Designing a minibinder for a Hymenobacter DUF952 domain-containing protein

The target is a DUF952 domain-containing protein from Hymenobacter.

Target sequence: MQFYYRITEVKTWLTAQHTGFFASPDLVVTGFIHASPRHQVLTTANLYFPNESELLALEIDPVLLREAGVELELIWRGERQETFAHIFGAIPISAIRRVLELRRNAAGEFSIQTEPSG

Starting binder sequence: QSFEEGVKAMAQLVEEAYPSFKLKFEVEGDSAKVYIYDENGVLLADALVKRKSILKDLMKLVKKARKAEAAQ

This is the structural model for those sequences.
Amino acid sequence: MQFYYRITEVKTWLTAQHTGFFASPDLVVTGFIHASPRHQVLTTANLYFPNESELLALEIDPVLLREAGVELELIWRGERQETFAHIFGAIPISAIRRVLELRRNAAGEFSIQTEPSG
Amino acid sequence: QSFEEGVKAMAQLVEEAYPSFKLKFEVEGDSAKVYIYDENGVLLADALVKRKSILKDLMKLVKKARKAEAAQ
Repeated sequence: MQFYYRITEVKTWLTAQHTGFFASPDLVVTGFIHASPRHQVLTTANLYFPNESELLALEIDPVLLREAGVELELIWRGERQETFAHIFGAIPISAIRRVLELRRNAAGEFSIQTEPSG
Repeated sequence: QSFEEGVKAMAQLVEEAYPSFKLKFEVEGDSAKVYIYDENGVLLADALVKRKSILKDLMKLVKKARKAEAAQ
């Protein structure tokens, strides 16, 4: 089973916990939320969040997502040499299995923290 | 999570994506009538947004509002 990861800011995740689902402006602009496979999480974070020092990666279970009635499509991205996910709806928090914490190291690159509690 | 809370959250998301838009809505059963106004309070577009197709209906409404805004 392969999971997909939505990189987001801490504040956006706190809002999602309050509302019961994760959504972001790309959803209403393009009709889907972008998500990365596991080994592209850090590359994506470094590429698109140059001014952030702390991020989260929301681990999304495609099975739970589809059970909630939210469609997921896998798209090959030649420029990234990788298959990414497009999620066609808000993501219910029940489909998010865990949250990985991302923080910049001394070299200025994001790394995944092994214990994301508190 | 009620339908009304979902409509409110999606409306706020549209305002975040399109800061010149101001959204109002009126929920009635499994539908909401959603209105999009410009910064000056002029109605750009309105539509019925159904519970089962909130995203689809809202995106269509946003497209309509964007066309109206561009035409002045």

Every structure and binding outcome here is a computed prediction, and none has been measured.

1. The first round makes two substitutions in the starting binder, A17M and L55F. Per the model, binding moves sharply downward. Originally, A17 in binder helix 1 grazes target P25, V28 and V29, while L55 in helix 2 rests on target L27. The variant cannot be placed reliably on the target. Both replacements add bulk, so crowding is plausible, but neither can be blamed alone. The starting sequence remains the working design.

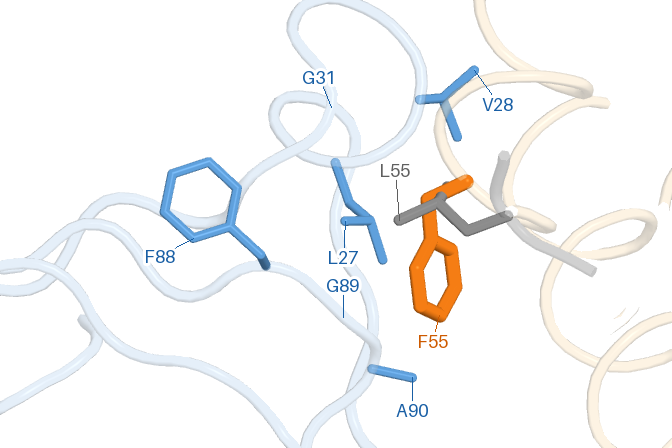
L55F near target L27, G31 and F88, with the old side chain gray, the new one orange and target residues blue, as in all the close-ups. The close-ups each come from a single predicted structure, whose polar contacts are dashed; only those that persist from model to model count as bonds in the text.

2. This round tries Y18F. The predicted binding outcome, compared with the working design, is a loss. Y18, in the binder loop after helix 1, lies against target V29, and with phenylalanine there the model finds no convincing arrangement. Only the hydroxyl is removed, which suggests that the ring's polar tip matters, although its contact with a nonpolar valine does not explain why. Y18 stays.

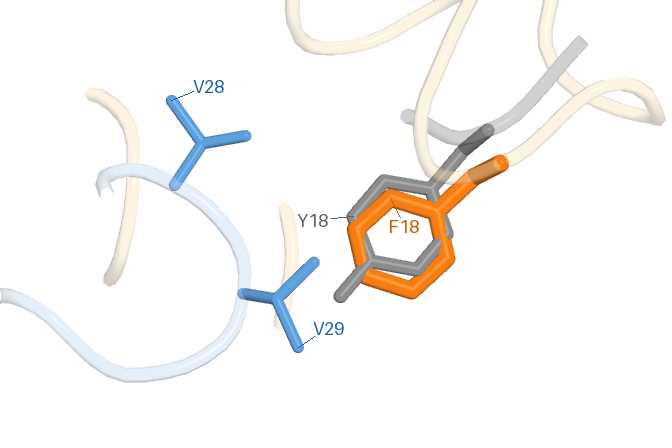
Y18F beside target V28 and V29.

3. Carrying Q1M and A17S, the binder is predicted to interact with the target far more weakly than the working design does. Q1, at the binder's N-terminus, leans on target T19 and hydrogen bonds to its backbone, a bond that a methionine side chain could not supply. Serine brings a hydroxyl toward nonpolar target P25, V28 and V29. Either change could hurt, and the variant's placement is too uncertain to tell. Both are dropped.

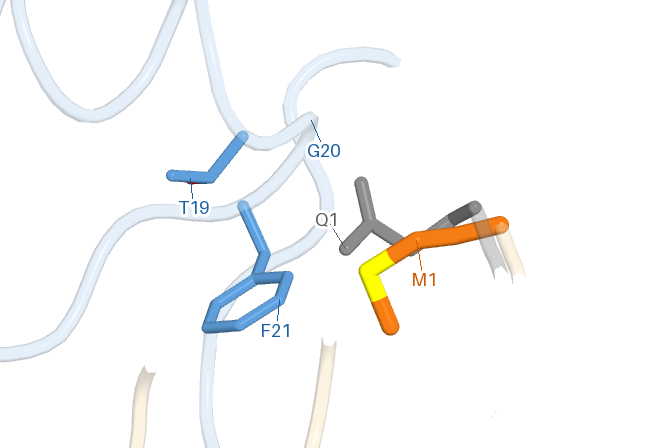
Q1M near target T19, G20 and F21, with the variant overlaid on the earlier design's pose.

4. Next comes A17F alone. Judged against the working design, its modelled hold on the target is far looser, and no dependable binding geometry emerges. Alanine's methyl group already reaches the edges of target P25, V28 and V29, so the likely reading is that a phenyl ring has no room there. The binder keeps A17.

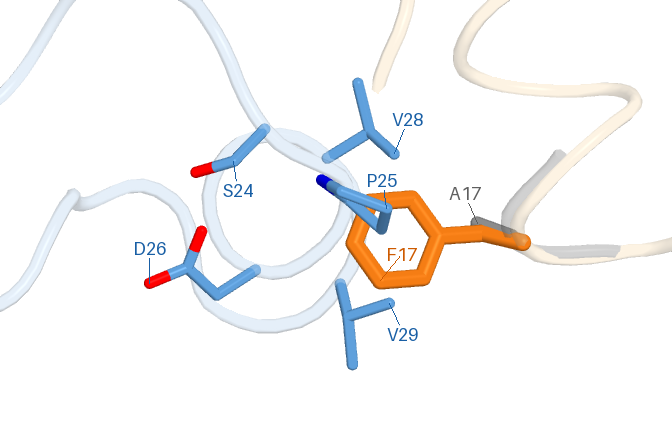
A17F superimposed on the earlier design's pose, near target P25, V28 and V29.

5. After L13V and S31T, predicted binding moves upward. L13 in binder helix 1 contacts target A23, S24, P25 and V28, and valine keeps all but P25. Binder position 31, in strand 2, has no lasting contact with the target before or after. A shorter, branched side chain may let helix 1 sit more comfortably, though an indirect effect of threonine, which suits strands, cannot be excluded. Both substitutions enter the working design.

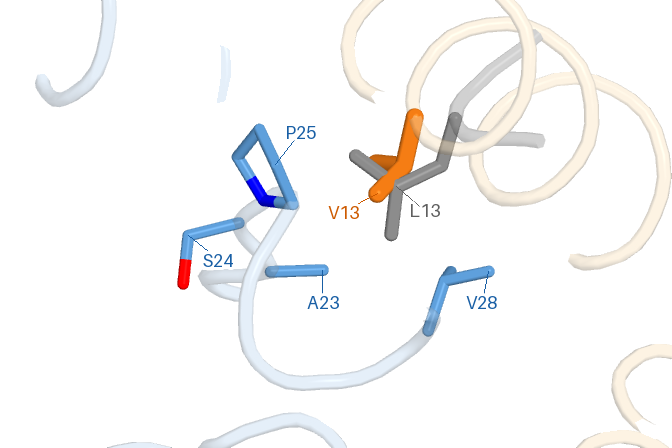
L13V with target A23, S24, P25 and V28.

6. For Q1M with A9E, the computed outcome against the working design is a large loss. Binder Q1 now only skims target T19, G20 and F21, while A9 in helix 1 sits against target F21. The variant has no trustworthy pose from which to read new contacts. Burying a glutamate against a nonpolar ring would be costly, but Q1M may also contribute. Neither is kept.

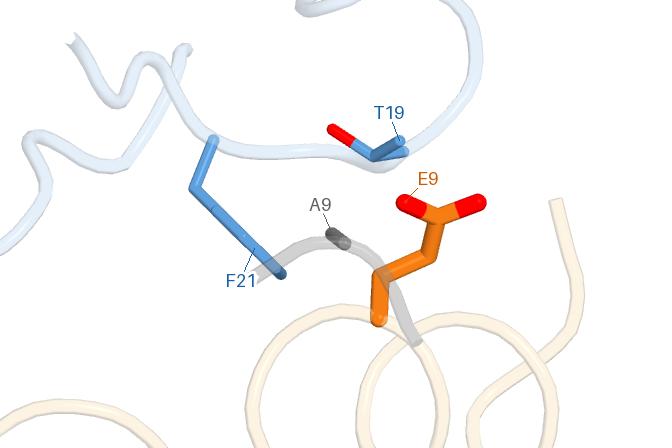
A9E next to target T19 and F21.

7. With G6L, the binder's predicted interaction is much stronger than that of the working design. G6 in binder helix 1 hardly reaches target F21, whereas leucine settles against it. Covering an aromatic side chain with a hydrophobic one is a likely source of the gain, and replacing glycine may also steady the helix. The substitution comes alone, so it earns the credit, and it is carried forward.

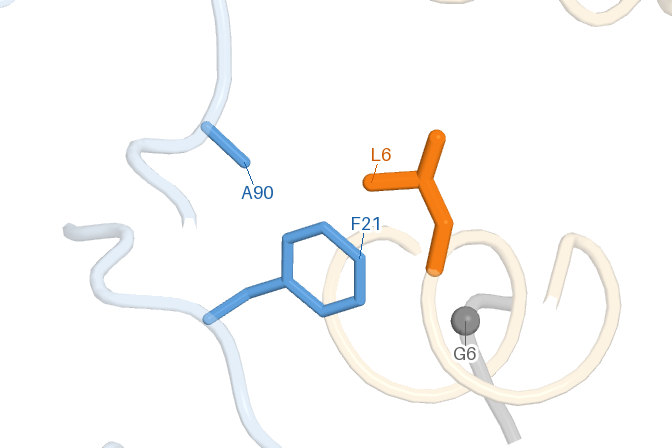
G6L alongside target F21 and A90.

8. This round combines E16T and Y18E. The variant's expected hold is far looser than the working design's. Position 16 in binder helix 1 meets target P25 as either glutamate or threonine, but the binder's loop loses its contact with target V29 when Y18 becomes glutamate. Trading a ring for a charge beside a valine is a plausible cause, and threonine's poor fit to helices could add to it. Both are discarded.

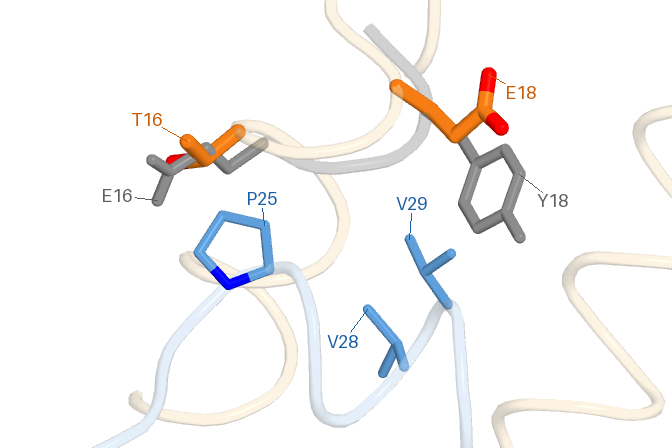
E16T and Y18E with target P25, V28 and V29.

9. Per the model, binding after L6Y moves downward from the working design. Like leucine, tyrosine at this helix 1 position lies on target F21, and it also reaches target A90 and hydrogen bonds to its backbone. The contacts therefore do not explain the decline. Remember that a new hydrogen bond need not repay the cost of stripping water from a polar group or fitting a larger ring. L6 stays.

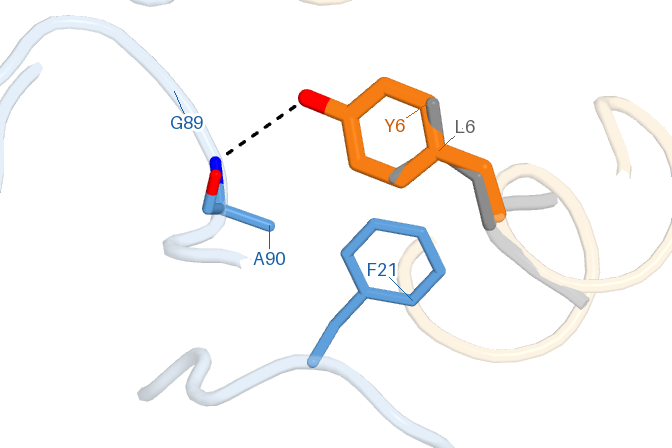
L6Y near target F21, G89 and A90.

10. The predicted outcome for V13Y, with the working design as the comparison, is a heavy loss. V13 in binder helix 1 nestles against target A23 and S24, while the tyrosine variant finds no reliable seat. Those target side chains are small, so the helix probably passes close to the target backbone here and leaves little space for a ring. Valine is retained.

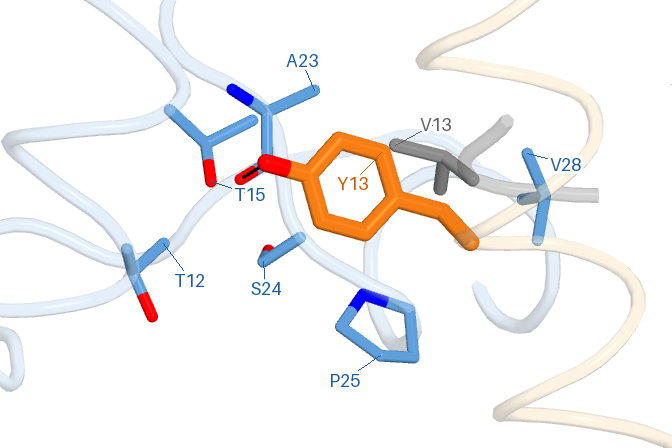
V13Y among target residues including A23, S24, P25 and V28.

11. Carrying V13A and E16A, the binder forms a weaker modelled interaction than the working design. Both helix 1 positions keep their partners, with A13 on target A23 and S24 and A16 on target P25. The partners alone thus give no explanation, but alanine presumably buries less surface against them. The effects of the two truncations cannot be separated, and neither is adopted.

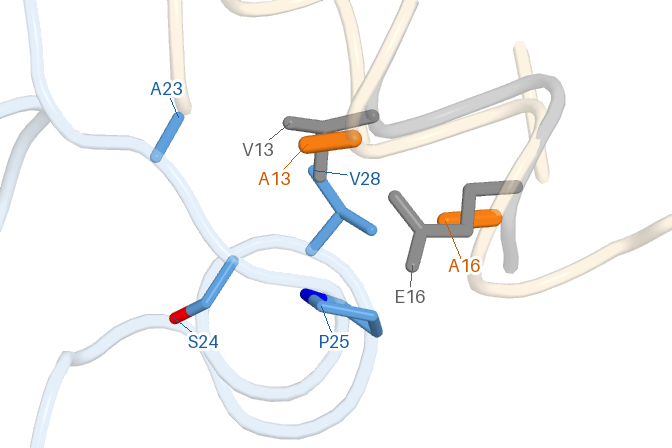
V13A and E16A facing target A23, S24, P25 and V28.

12. Next are A9V and M10L. Judged against the working design, the predicted hold is neither firmer nor looser. In binder helix 1, valine turns A9's glancing contact with target T19 and F21 into proper packing. Meanwhile, M10 rests on target L27, but leucine only brushes target A23, L27 and A90. A gain and a loss may cancel, or both changes may matter little. The working design is unchanged.

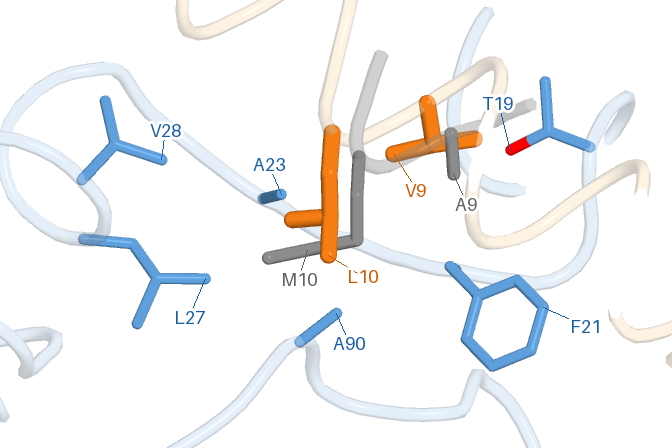
A9V and M10L with target T19, F21, A23, L27 and A90.

13. After E16Q and L55E, computed binding falls steeply. L55 in binder helix 2 lies against target L27, G31 and F88, and glutamate gives these up for target G89. In helix 1, glutamine at 16 keeps only a faint contact with target P25, while binder A9 gains packing against target T19. A charge in the largely hydrophobic site of L55 is the likeliest problem, although it is not tested alone. Both substitutions are set aside.

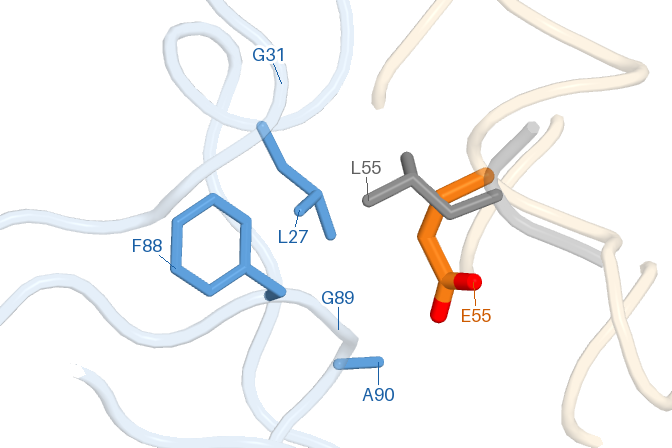
L55E near target L27, G31, F88 and G89.

14. For A9V with L55M, the predicted outcome against the working design is a wash. Binder V9 again meets target T19 and F21. Methionine at 55 keeps target L27 and G31 and exchanges F88 for G89, while binder Y18 shifts from target V29 to V28. Read beside round 13, this suggests that position 55 needs hydrophobic character more than one exact shape. A9 and L55 remain.

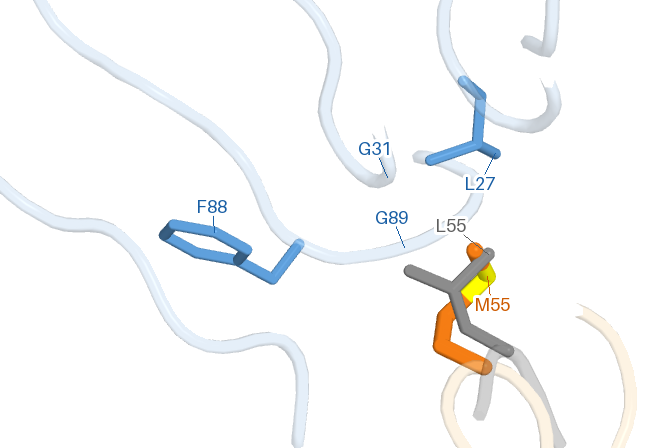
L55M beside target L27, G31, F88 and G89.

15. With L6V and A17I, the binder is expected to interact far more weakly than the working design. Beforehand, these helix 1 residues cover target F21 and P25, respectively, and afterward the model cannot position the binder with confidence. Valine may be too short at 6, and isoleucine too bulky at 17, as round 4 would suggest. The blame cannot be divided, and both are dropped.

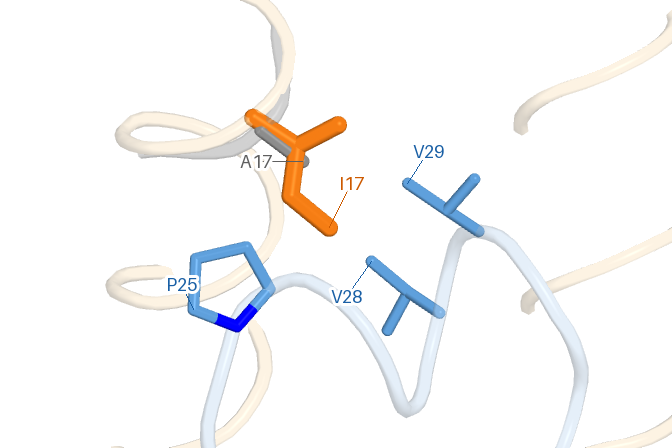
A17I near target P25, V28 and V29, with the variant placed on the earlier design's pose.

16. The V13I variant's modelled hold is about as firm as the working design's. Isoleucine preserves the helix 1 contacts with target A23 and S24 and extends to target L27 and V28. It branches at the beta carbon just as valine does, which may be why it is tolerated, but its extra reach brings no evident benefit. V13 stays.

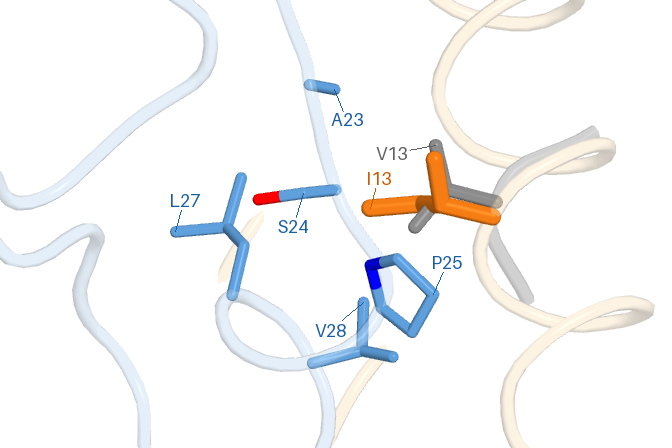
V13I with target A23, S24, L27 and V28.

17. This round pairs E5N with Q12L. Per the model, binding moves upward from the working design. In binder helix 1, E5 only grazes target T19 and F21, whereas asparagine lies against F21. Position 12 stays at the fringe of target T15 and T19, and binder A9 gains packing on T19. A neutral amide may suit the aromatic ring better than a charge, and leucine may support the helix, but neither effect is isolated. Both join the working design.

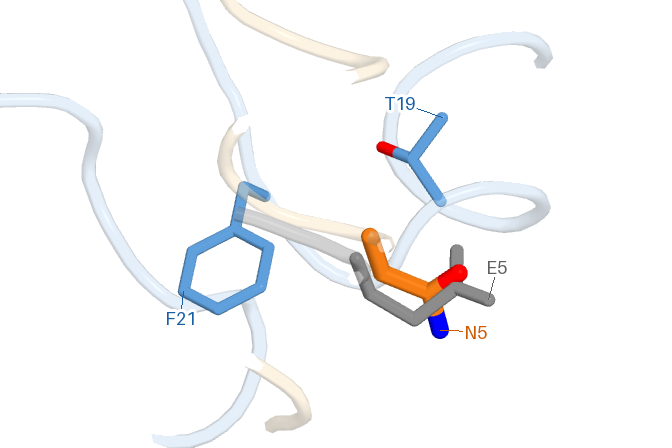
E5N next to target T19 and F21.

18. The computed outcome for N5W with M59W, relative to the working design, is a loss. At binder position 5, tryptophan leaves target F21 for H18 and T19. In helix 2, M59 fits against target V28 and G31, but tryptophan merely skims V28 and V29. Binder Y18 also loses target V29. The rigid rings seem to displace useful packing, though either could be mainly responsible. Neither is kept.

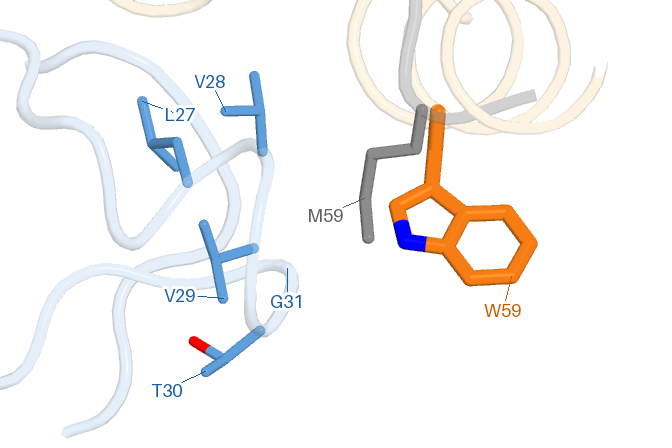
M59W near target V28, V29 and G31.

19. Carrying V13W and V14W, the binder forms a far weaker predicted interaction than the working design. In helix 1, W13 keeps target A23 and S24, adds T12 and P25, and hydrogen bonds to the A23 backbone. W14 touches target V28, as valine did. Elsewhere, however, binder A17, Y18 and M59 lose target P25, V29 and V28, respectively. The added bulk probably props the rest of the interface open. Both substitutions are rejected.

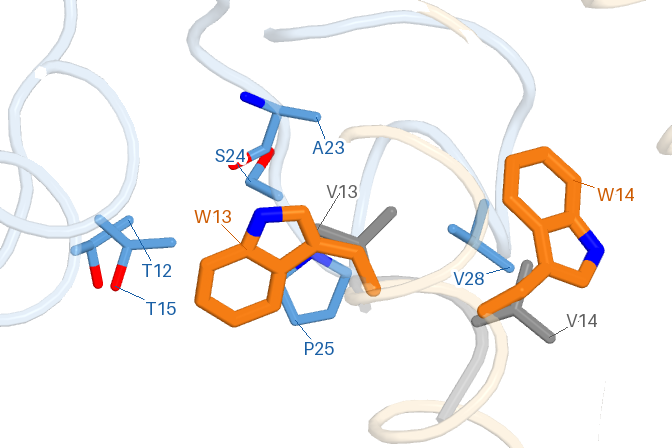
V13W and V14W with target T12, A23, S24, P25 and V28.

The best design overall is the one from round 17, which carries E5N, G6L, Q12L, L13V and S31T. It is predicted to bind far better than the starting binder, and its interface is modelled with confidence.

Final binder sequence: QSFENLVKAMALVVEEAYPSFKLKFEVEGDTAKVYIYDENGVLLADALVKRKSILKDLMKLVKKARKAEAAQ

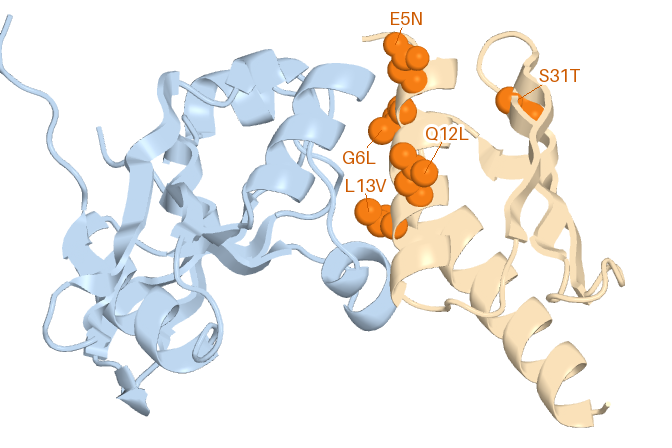
The whole final complex, with the target pale blue, the binder pale orange and the side chains that differ from the start as orange spheres.

The predictions favor a closely fitted, mostly hydrophobic face covering target F21 and the stretch from A23 to G31. The clearest preference is for leucine at binder position 6, against target F21, where it does much better than glycine and also beats tyrosine. Neutral N5 shares that ring, though its benefit is seen only together with L12. Binder A9 meets target T19 and M10 meets target L27, and the pair tolerates a change to valine and leucine.

Further along helix 1, the model prefers valine or isoleucine at binder position 13, against target A23 and S24, and a small alanine at 17, beside target P25. Binder V14 on target V28, E16 on target P25 and Y18 on target V29 complete this face, with tyrosine preferred to phenylalanine at 18. From helix 2, the favored residues are leucine or methionine at 55, over target L27 and G31, and methionine at 59, over target V28 and G31.

The predictions argue against aromatic bulk at binder positions 13 and 17. On the less certain evidence of paired substitutions, they also disfavor tryptophan at 5, 14 and 59, glutamate at 9, 18 and 55, and trimming both 13 and 16 to alanine. Side chains that fit the available space tend to fare better in these models than larger ones that collect extra contacts or hydrogen bonds.